# A nanobody against a Bacilli hydrogenase maturation protease

The surface covered by the nanobody was a stretch of largely hydrophobic strands, with an aspartate among them and loops alongside. It belonged to a hydrogenase maturation protease from Bacilli, of which the sequence below may represent a single domain. All structures and binding outcomes were computed, and none was checked by experiment.

Target: MKCQITETGYLQIPSEIAQRYFATGAVIAILDEHDLLIMPVNYVGAGGLILKYRNAKGDRSVLVSELLPDDVDYGPRTVEWDENALALRIPLYVK

Starting nanobody (113 residues): DVQLVESGGGLVQPGGSLRLSCAASESISDGIVMAWYRQGPGEQRELVAVILNSGSTYYADSVKGRFTISRDNAKNMVYLLMSNLRPEDTAVYYCNRYTGEPWGQGTQVTVSS

The two are predicted to dock like this:
């Protein structure tokens, strides 16, 4: 599975991932060492984030720039669903 | 099959503190994300705090700076230290795996003069 980090600090989530794991469109984001975790929630508190639609295909995006360390480059990421964390895990540092 | 038992609730005055405890019947050390939720009178259950196995945390904006989640994997315990309590913190508090069902009985916290 692949996601994109844009140069403007957005995480882009393809529709197939968003439909499978993020049907409500509400998430929290946690920086976990060198990984960004995106976790689905059933509520929107003042600290939660909303996945916005990018296009009619259902691709989504969310601004995560405030969570990213300054040395994280933009570009594609190979992501996985972490069954123990119930979260999408995005490695931030790739070669 | 993990059983979770919450305790430590009670009646407290505004500005007071409580420490909630959560005992798990099985190990929580295998990458398991743990969380505290609460449900106030007539409200939907809401996420309060999350703790990853690594120790990384998330807090709802309404409790940031006042509540601290922690875990002791060796004892299979999760804690919520609540400080500077306010009447709006009155709720039944639940511990669970993140997104978790089934829910336990919870522990009642009442903040009142």
């Amino acid at each position: 599975m692949k996601c994109q980090i844009t140069e403007t600090g957005y995480l882009q989530i393809p529709s197939e991932i968003a439909q499978r794991y993020f049907a409500t469109g509400a998430v929290i984001a946690i920086l976990d060492e060198h990984d960004l975790l995106i976790m689905p929630v059933n509520y929107v508190g003042a600290g939660g984030l909303i996945l916005k639609y990018r296009n009619a295909k259902g691709d989504r995006s969310v601004l995560v720039s405030e969570l990213l360390p300054d040395d994280v480059d933009y570009g594609p990421r190979t992501v996985e669903w972490d069954e123990n964390a119930l979260a999408l895990r995005i490695p931030l540092y790739v070669k | 099959d993990v059983q979770l038992v919450e305790s430590g609730g009670g009646l407290v005055q505004p500005g007071g503190s409580l420490r909630l405890s959560c005992a798990a019947s099985e190990s929580i050390s295998d990458g398991i994300v743990m969380a505290w939720y609460r449900q106030g009178p007539g409200e939907q259950r809401e996420l309060v705090a999350v703790i990853l196995n690594s120790g990384s945390t998330y807090y709802a904006d309404s409790v940031k700076g006042r509540f601290t989640i922690s875990r002791d994997n060796a004892k299979n315990m999760v804690y919520l230290l609540m400080s500077n309590l306010r009447p709006e913190d009155t709720a039944v508090y639940y511990c669970n795996r993140y997104t978790g069902e089934p829910w336990g009985q919870g522990t009642q916290v009442t903040v009142s003069s």

Numbering runs sequentially along each chain and follows no antibody scheme. At the outset, the binder's CDR2 lay against the strands, with Leu52 on target Ile30, Asp32 and Leu37, Tyr58 on target Ile28 and Ile30, and Ser54 and Ser56 hydrogen-bonded to target Asp32. CDR1 met target Met39, Asn84 and Ala85, while Tyr98 of CDR3 rested against target Ile28, Met39, Pro40 and Val41.

A script chose the mutations. Each mutant was built on, and compared with, the best design so far, called the template.

## 1. Ser56Ala

Under Ser56Ala, in CDR2, predicted binding to the target was essentially unaffected. The serine had donated a hydrogen bond to target Asp32, whereas alanine only grazed target Ile30, Leu31 and Asp32. That bond therefore seemed dispensable, at least with another small residue in its place. The starting design remained the template.

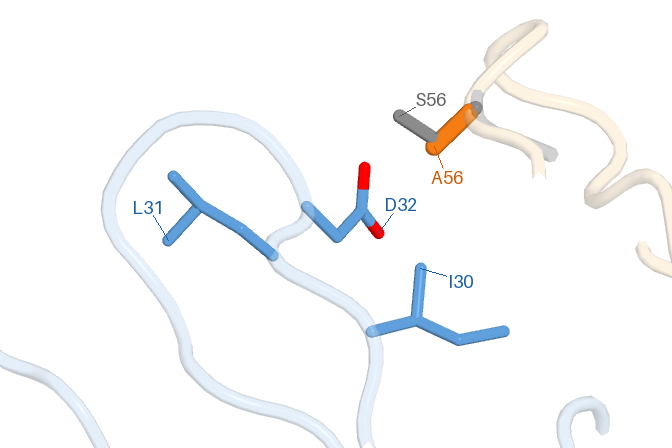
Ser56Ala beside target Ile30, Leu31 and Asp32, with the old side chain gray, the new one orange and target residues blue. In every panel, a dashed line is a polar contact in that particular model; the discussion ignores those that don't recur across predictions.

## 2. Ile32Thr

The Ile32Thr mutant was set against the template, and its predicted binding was found to be superior. In CDR1, the isoleucine had leaned on target Asn84; threonine made no lasting contact. Binder Ser56 settled against target Asp32, while binder Asp30 lost its backbone hydrogen bond to Asn84 and Leu52 left target Leu37. These shifts did not clearly explain the gain, though a smaller, polar residue may have suited the polar loop nearby. This mutant became the template.

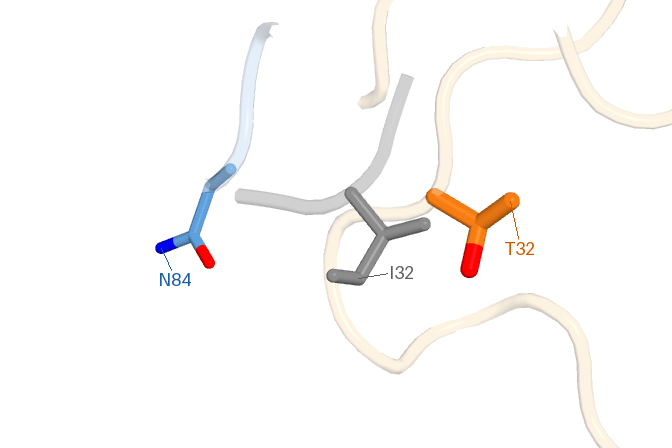
Ile32Thr, shown with target Asn84.

## 3. Thr99Lys

The Thr99Lys mutant, modelled in complex with the target, was seemingly a weaker binder. In the template, this CDR3 threonine only brushed target Leu86. Lysine lay more fully against it, but the neighboring Tyr98 lost contact with target Ile28. The longer, charged side chain may have gained its contact at the tyrosine's expense. Thr99 was retained.

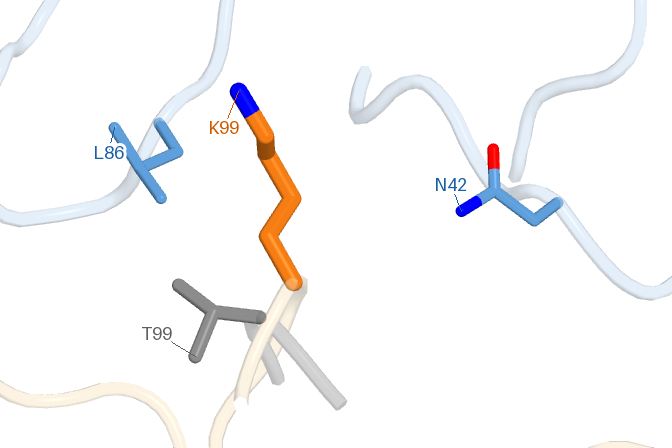
Thr99Lys, shown with target Asn42 and Leu86.

## 4. Ser56Lys

Under Ser56Lys, predicted binding was far worse. Serine had both touched and hydrogen-bonded to target Asp32. Lysine, despite its complementary charge, formed no salt bridge and merely skimmed target Leu31, although binder Leu52 regained target Leu37. Since alanine had been tolerated, the added length or charge was a likelier cause than the missing hydroxyl. The mutation was discarded.

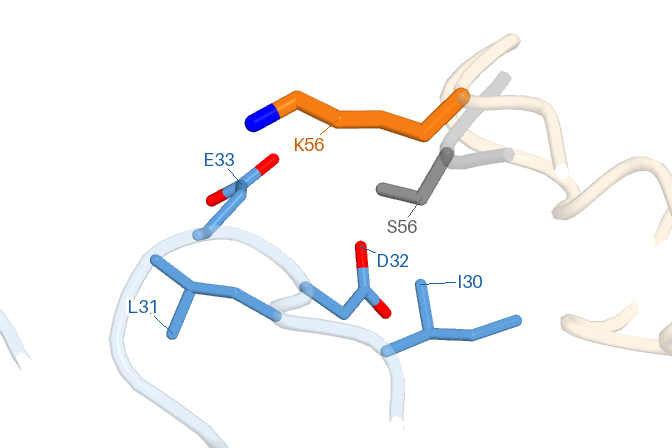
Ser56Lys near target Ile30, Leu31, Asp32 and Glu33.

## 5. Leu52Tyr

Compared with the template, the Leu52Tyr mutant was far inferior in predicted binding. The CDR2 leucine had rested against target Ile30 and Asp32, but with tyrosine the nanobody could not be placed reliably on the target. A rigid phenolic ring was plausibly too large for the space. Leucine stayed.

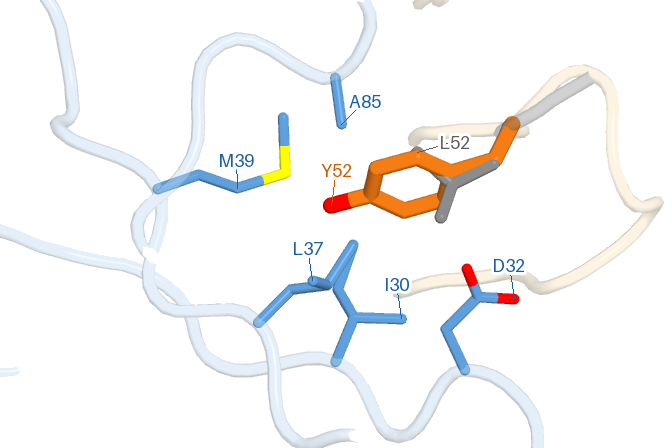
Leu52Tyr laid onto the template's pose, with target Ile30, Asp32, Leu37 and Met39.

## 6. Tyr58Leu

Modelled with the target, Tyr58Leu appeared to be a much weaker binder. The CDR2 tyrosine had spanned target Ile28 and Ile30; leucine reached only Ile30, and binder Ser56 lost its hold on target Asp32. A new hydrogen bond from binder Tyr98 to the target Met39 backbone, and firmer contact between binder Thr99 and target Leu86, did not compensate. Hydrophobicity alone seemed insufficient at this position, and the template stood.

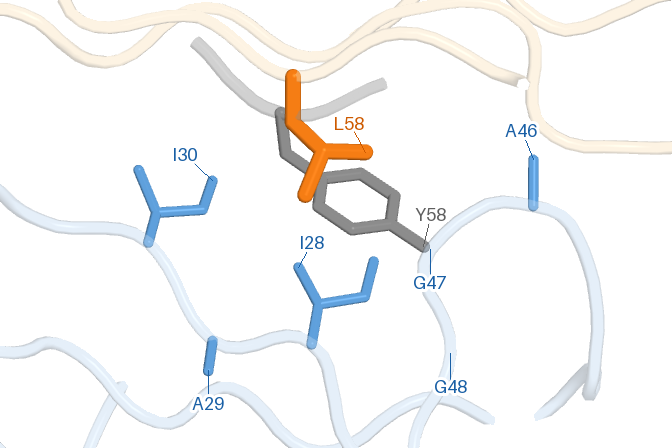
Tyr58Leu, shown with target Ile28, Ala29 and Ile30.

## 7. Leu52Phe

With Leu52Phe, predicted binding was much worse. In place of leucine's contacts with target Ile30 and Asp32, the model offered no dependable arrangement of the complex. Phenylalanine lacks tyrosine's hydroxyl yet fared similarly, which pointed to the bulk or shape of the ring as their shared difficulty. It was not adopted.

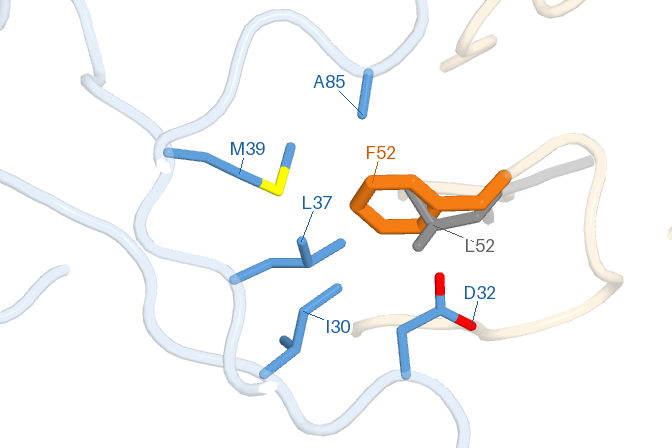
Leu52Phe, shown with target Ile30, Asp32, Leu37 and Met39.

## 8. Ser56Arg

The Ser56Arg mutant was weighed against the template, and its computed binding proved far inferior. Serine's close, hydrogen-bonded contact with target Asp32 gave way to glancing contacts with target Leu31, Asp32 and Glu33, while binder Leu52 again reached target Leu37. Like lysine, arginine was perhaps too long to engage an acid so close by. Serine was kept.

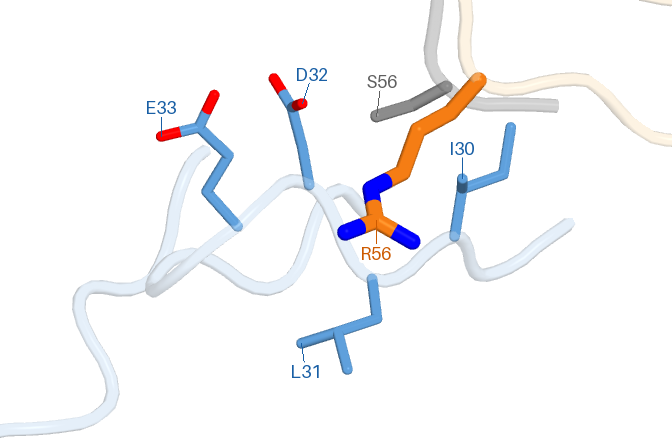
Ser56Arg near target Leu31, Asp32 and Glu33.

## 9. Val50Leu

The modelled Val50Leu mutant was seemingly a weaker binder. This CDR2 valine had lightly touched target Ile28 and Ile30, whereas leucine lay against target Met39. Meanwhile, binder Leu47 and Tyr98 both lost Ile28, and binder Leu52 lost Ile30. One extra carbon had apparently disturbed the fit of the surrounding hydrophobic residues, so valine remained.

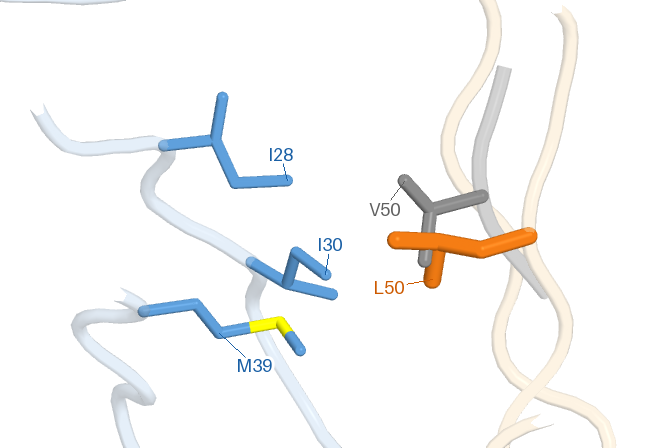
Val50Leu among target Ile28, Ile30 and Met39.

## 10. Ser56Phe

Under Ser56Phe, predicted binding was far worse. Serine's hydrogen bond to target Asp32 was no longer possible, and no trustworthy binding geometry emerged. Because phenylalanine is uncharged, the result suggested that size was the problem it shared with lysine and arginine. The template was unchanged.

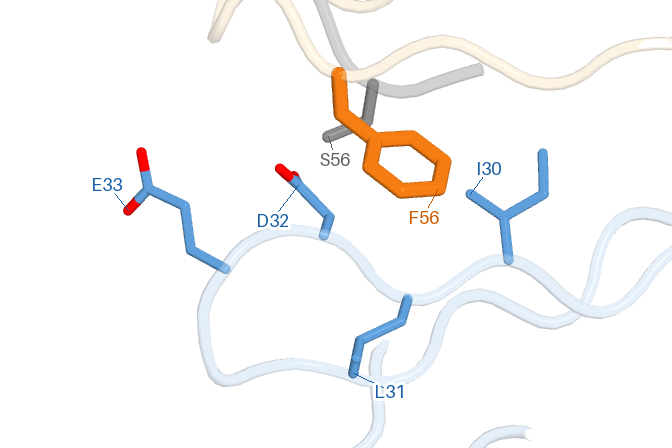
Ser56Phe, shown with target Ile30, Leu31, Asp32 and Glu33.

## 11. Tyr58Arg

Set against the template, Tyr58Arg was markedly inferior in predicted binding. Arginine kept tyrosine's contacts with target Ile28 and Ile30 and added a hydrogen bond to the target Ala29 backbone. However, binder Ser56 sat less closely against target Asp32, and binder Tyr98 lost Ile28. A flexible, charged chain was probably a poor substitute for a ring on this hydrophobic patch, and it was rejected.

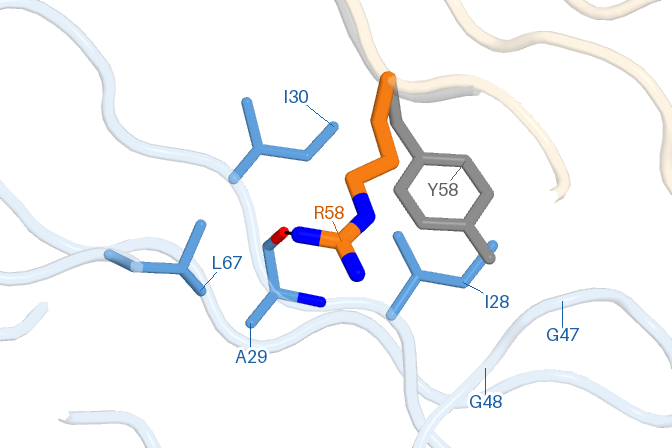
Tyr58Arg beside target Ile28, Ala29 and Ile30.

## 12. Tyr58Thr

In the modelled complex, Tyr58Thr looked to be a much weaker binder. Threonine retained target Ile30 but, unlike tyrosine, fell short of target Ile28, with no other contact changes apparent. The short side chain presumably covered too little of the hydrophobic surface. Tyrosine stayed.

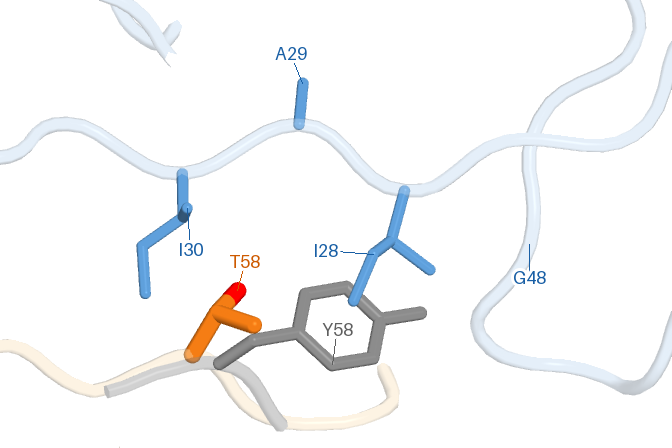
Tyr58Thr, shown with target Ile28, Ala29 and Ile30.

## 13. Leu52Arg

Under Leu52Arg, computed binding was far worse. Leucine had bridged target Ile30 and Asp32, and although arginine might in principle pair with the aspartate, the complex had no convincing orientation. As with the aromatic residues, excess size was a plausible cause, here compounded by a charge among nonpolar side chains. The mutation was dropped.

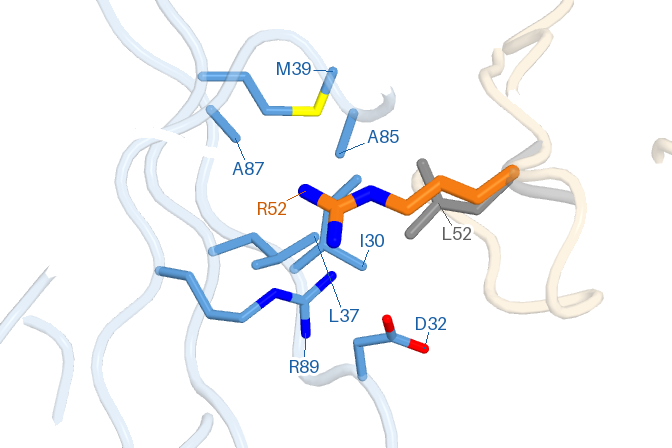
Leu52Arg laid onto the template's pose, with target Ile30, Asp32, Leu37 and Met39.

## 14. Leu52Ile

The Leu52Ile mutant was compared with the template, and its predicted binding was found to be superior. Isoleucine kept the contact with target Asp32 and exchanged target Ile30 for Met39, while binder Val33 gained target Leu86. The two isomers have nearly the same volume and hydrophobicity, so branching closer to the backbone probably gave a better fit. This mutant, which also carried Ile32Thr, became the template.

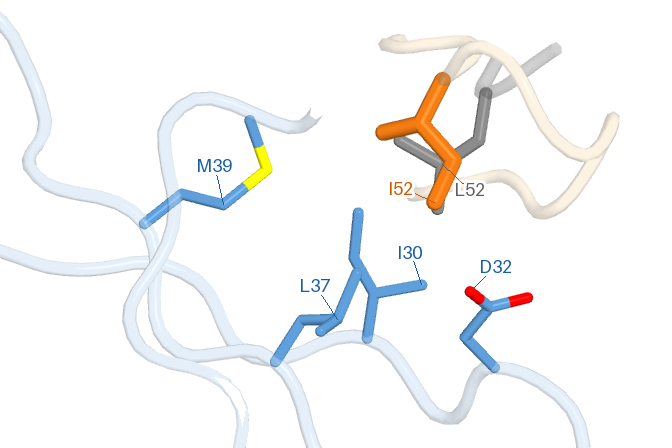
Leu52Ile among target Ile30, Asp32, Leu37 and Met39.

## 15. Ser56Arg with Ile52

Ser56Arg, modelled on the new template, was seemingly a much weaker binder. This time arginine lay against target Asp32 and formed a salt bridge in place of serine's hydrogen bond. Even a completed charge pair apparently could not repay the cost of accommodating a large side chain. Serine was retained.

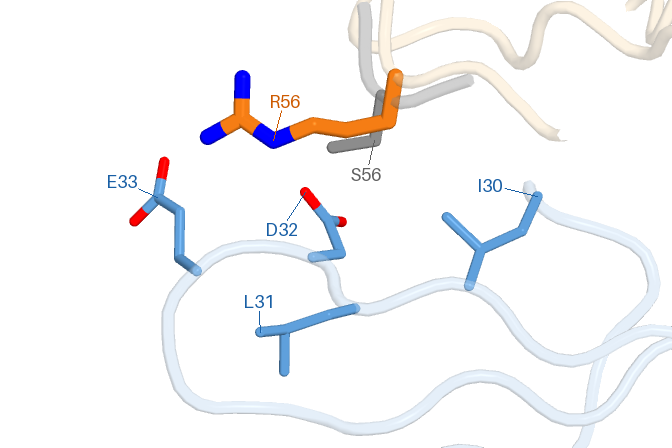
Ser56Arg in the Ile52 template, with target Leu31, Asp32 and Glu33.

## 16. Tyr58Ser

Under Tyr58Ser, predicted binding was much worse. Serine held target Ile30 but lost Ile28, and binder Val33 left target Leu86. Framework residues Tyr37 and Trp103 of the binder came against target Tyr43, hinting at a shifted pose, but this did not appear to make up for the missing ring. The template stood.

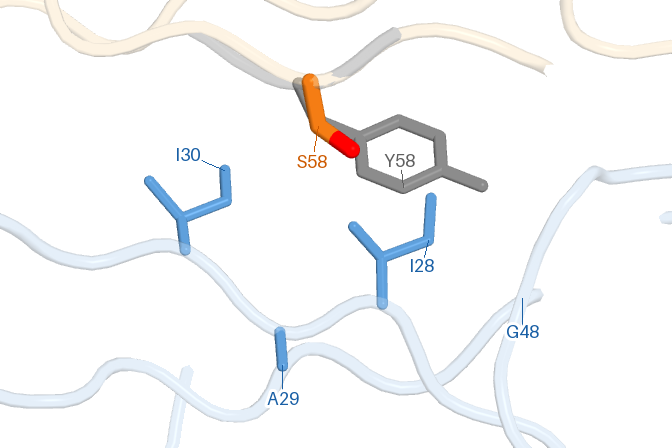
Tyr58Ser, shown with target Ile28, Ala29 and Ile30.

## 17. Ser56Phe with Ile52

Against the current template, the Ser56Phe mutant was far inferior in predicted binding. With the ring replacing the serine that had bonded to target Asp32, the nanobody's placement was again uncertain. Isoleucine at binder position 52 seemed to have made no extra room here, and the mutation was discarded.

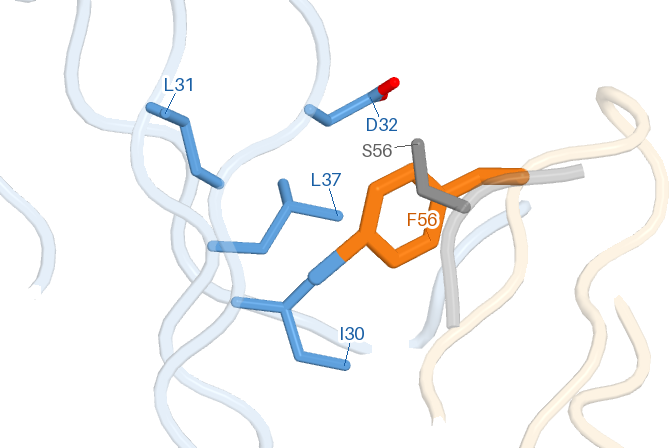
Ser56Phe in the Ile52 template, with target Ile30, Leu31, Asp32 and Leu37.

## 18. Tyr58Trp

The Tyr58Trp mutant, modelled in complex with the target, was seemingly no different as a binder. Tryptophan covered target Ile28 and Ile30 as tyrosine had, although the backbone hydrogen bond between binder Leu47 and target Ala46 was lost. It was the only tolerated replacement for Tyr58, which suggested a need for a broad aromatic face. With no clear gain, the template was kept.

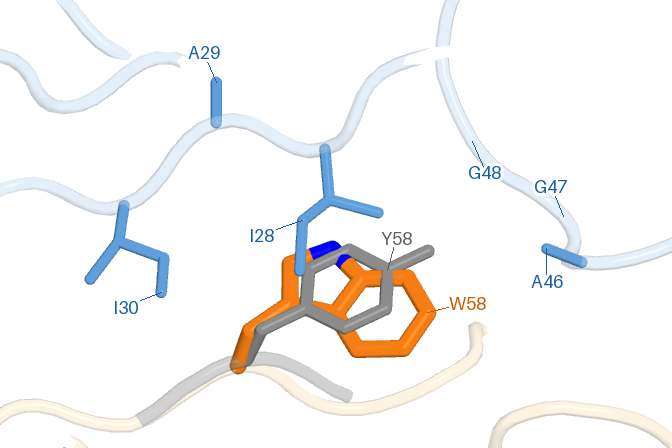
Tyr58Trp beside target Ile28, Ala29 and Ile30.

## The final design and what the target favored

The best design carried Ile32Thr and Leu52Ile. It was predicted to bind better than the starting nanobody, with moderate confidence in the modelled interface.

Final nanobody: DVQLVESGGGLVQPGGSLRLSCAASESISDGTVMAWYRQGPGEQRELVAVIINSGSTYYADSVKGRFTISRDNAKNMVYLLMSNLRPEDTAVYYCNRYTGEPWGQGTQVTVSS

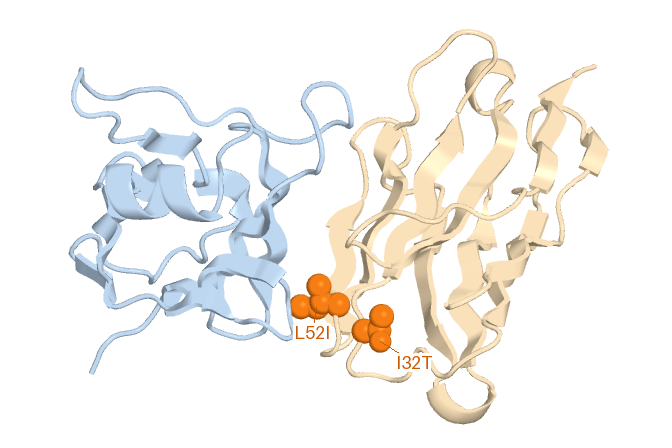
The final complex, with the target pale blue, the binder pale orange and the side chains that differ from the start as orange spheres.

The predictions favored close coverage of the target's hydrophobic strands, chiefly by CDR2. Binder position 58 called for an aromatic ring, tyrosine or tryptophan, across target Ile28 and Ile30. Position 52 suited a compact aliphatic residue, best of all isoleucine against target Asp32 and Met39. Position 56 needed to stay small, as serine or alanine, beside Asp32. Valine was preferred to leucine at position 50, threonine to isoleucine at 32, and threonine to lysine at 99.

Other binder residues contributed to the modelled interface but were never varied. Tyr98 lay against target Ile28, Met39, Pro40 and Leu86 and hydrogen-bonded to the Pro40 backbone. Val33 met target Met39, Ala85 and Leu86, Asn53 touched target Asn84, and Ser54 bonded to target Asp32. Framework Arg45 and Leu47 made backbone hydrogen bonds to target Tyr43 and Ala46, respectively.

The predictions disfavored aromatic or long basic side chains at binder positions 52 and 56, even one that formed a salt bridge, and every nonaromatic residue tried at 58. They also weighed against gaining a local contact while neighboring residues lost their hold on target Ile28 and Ile30.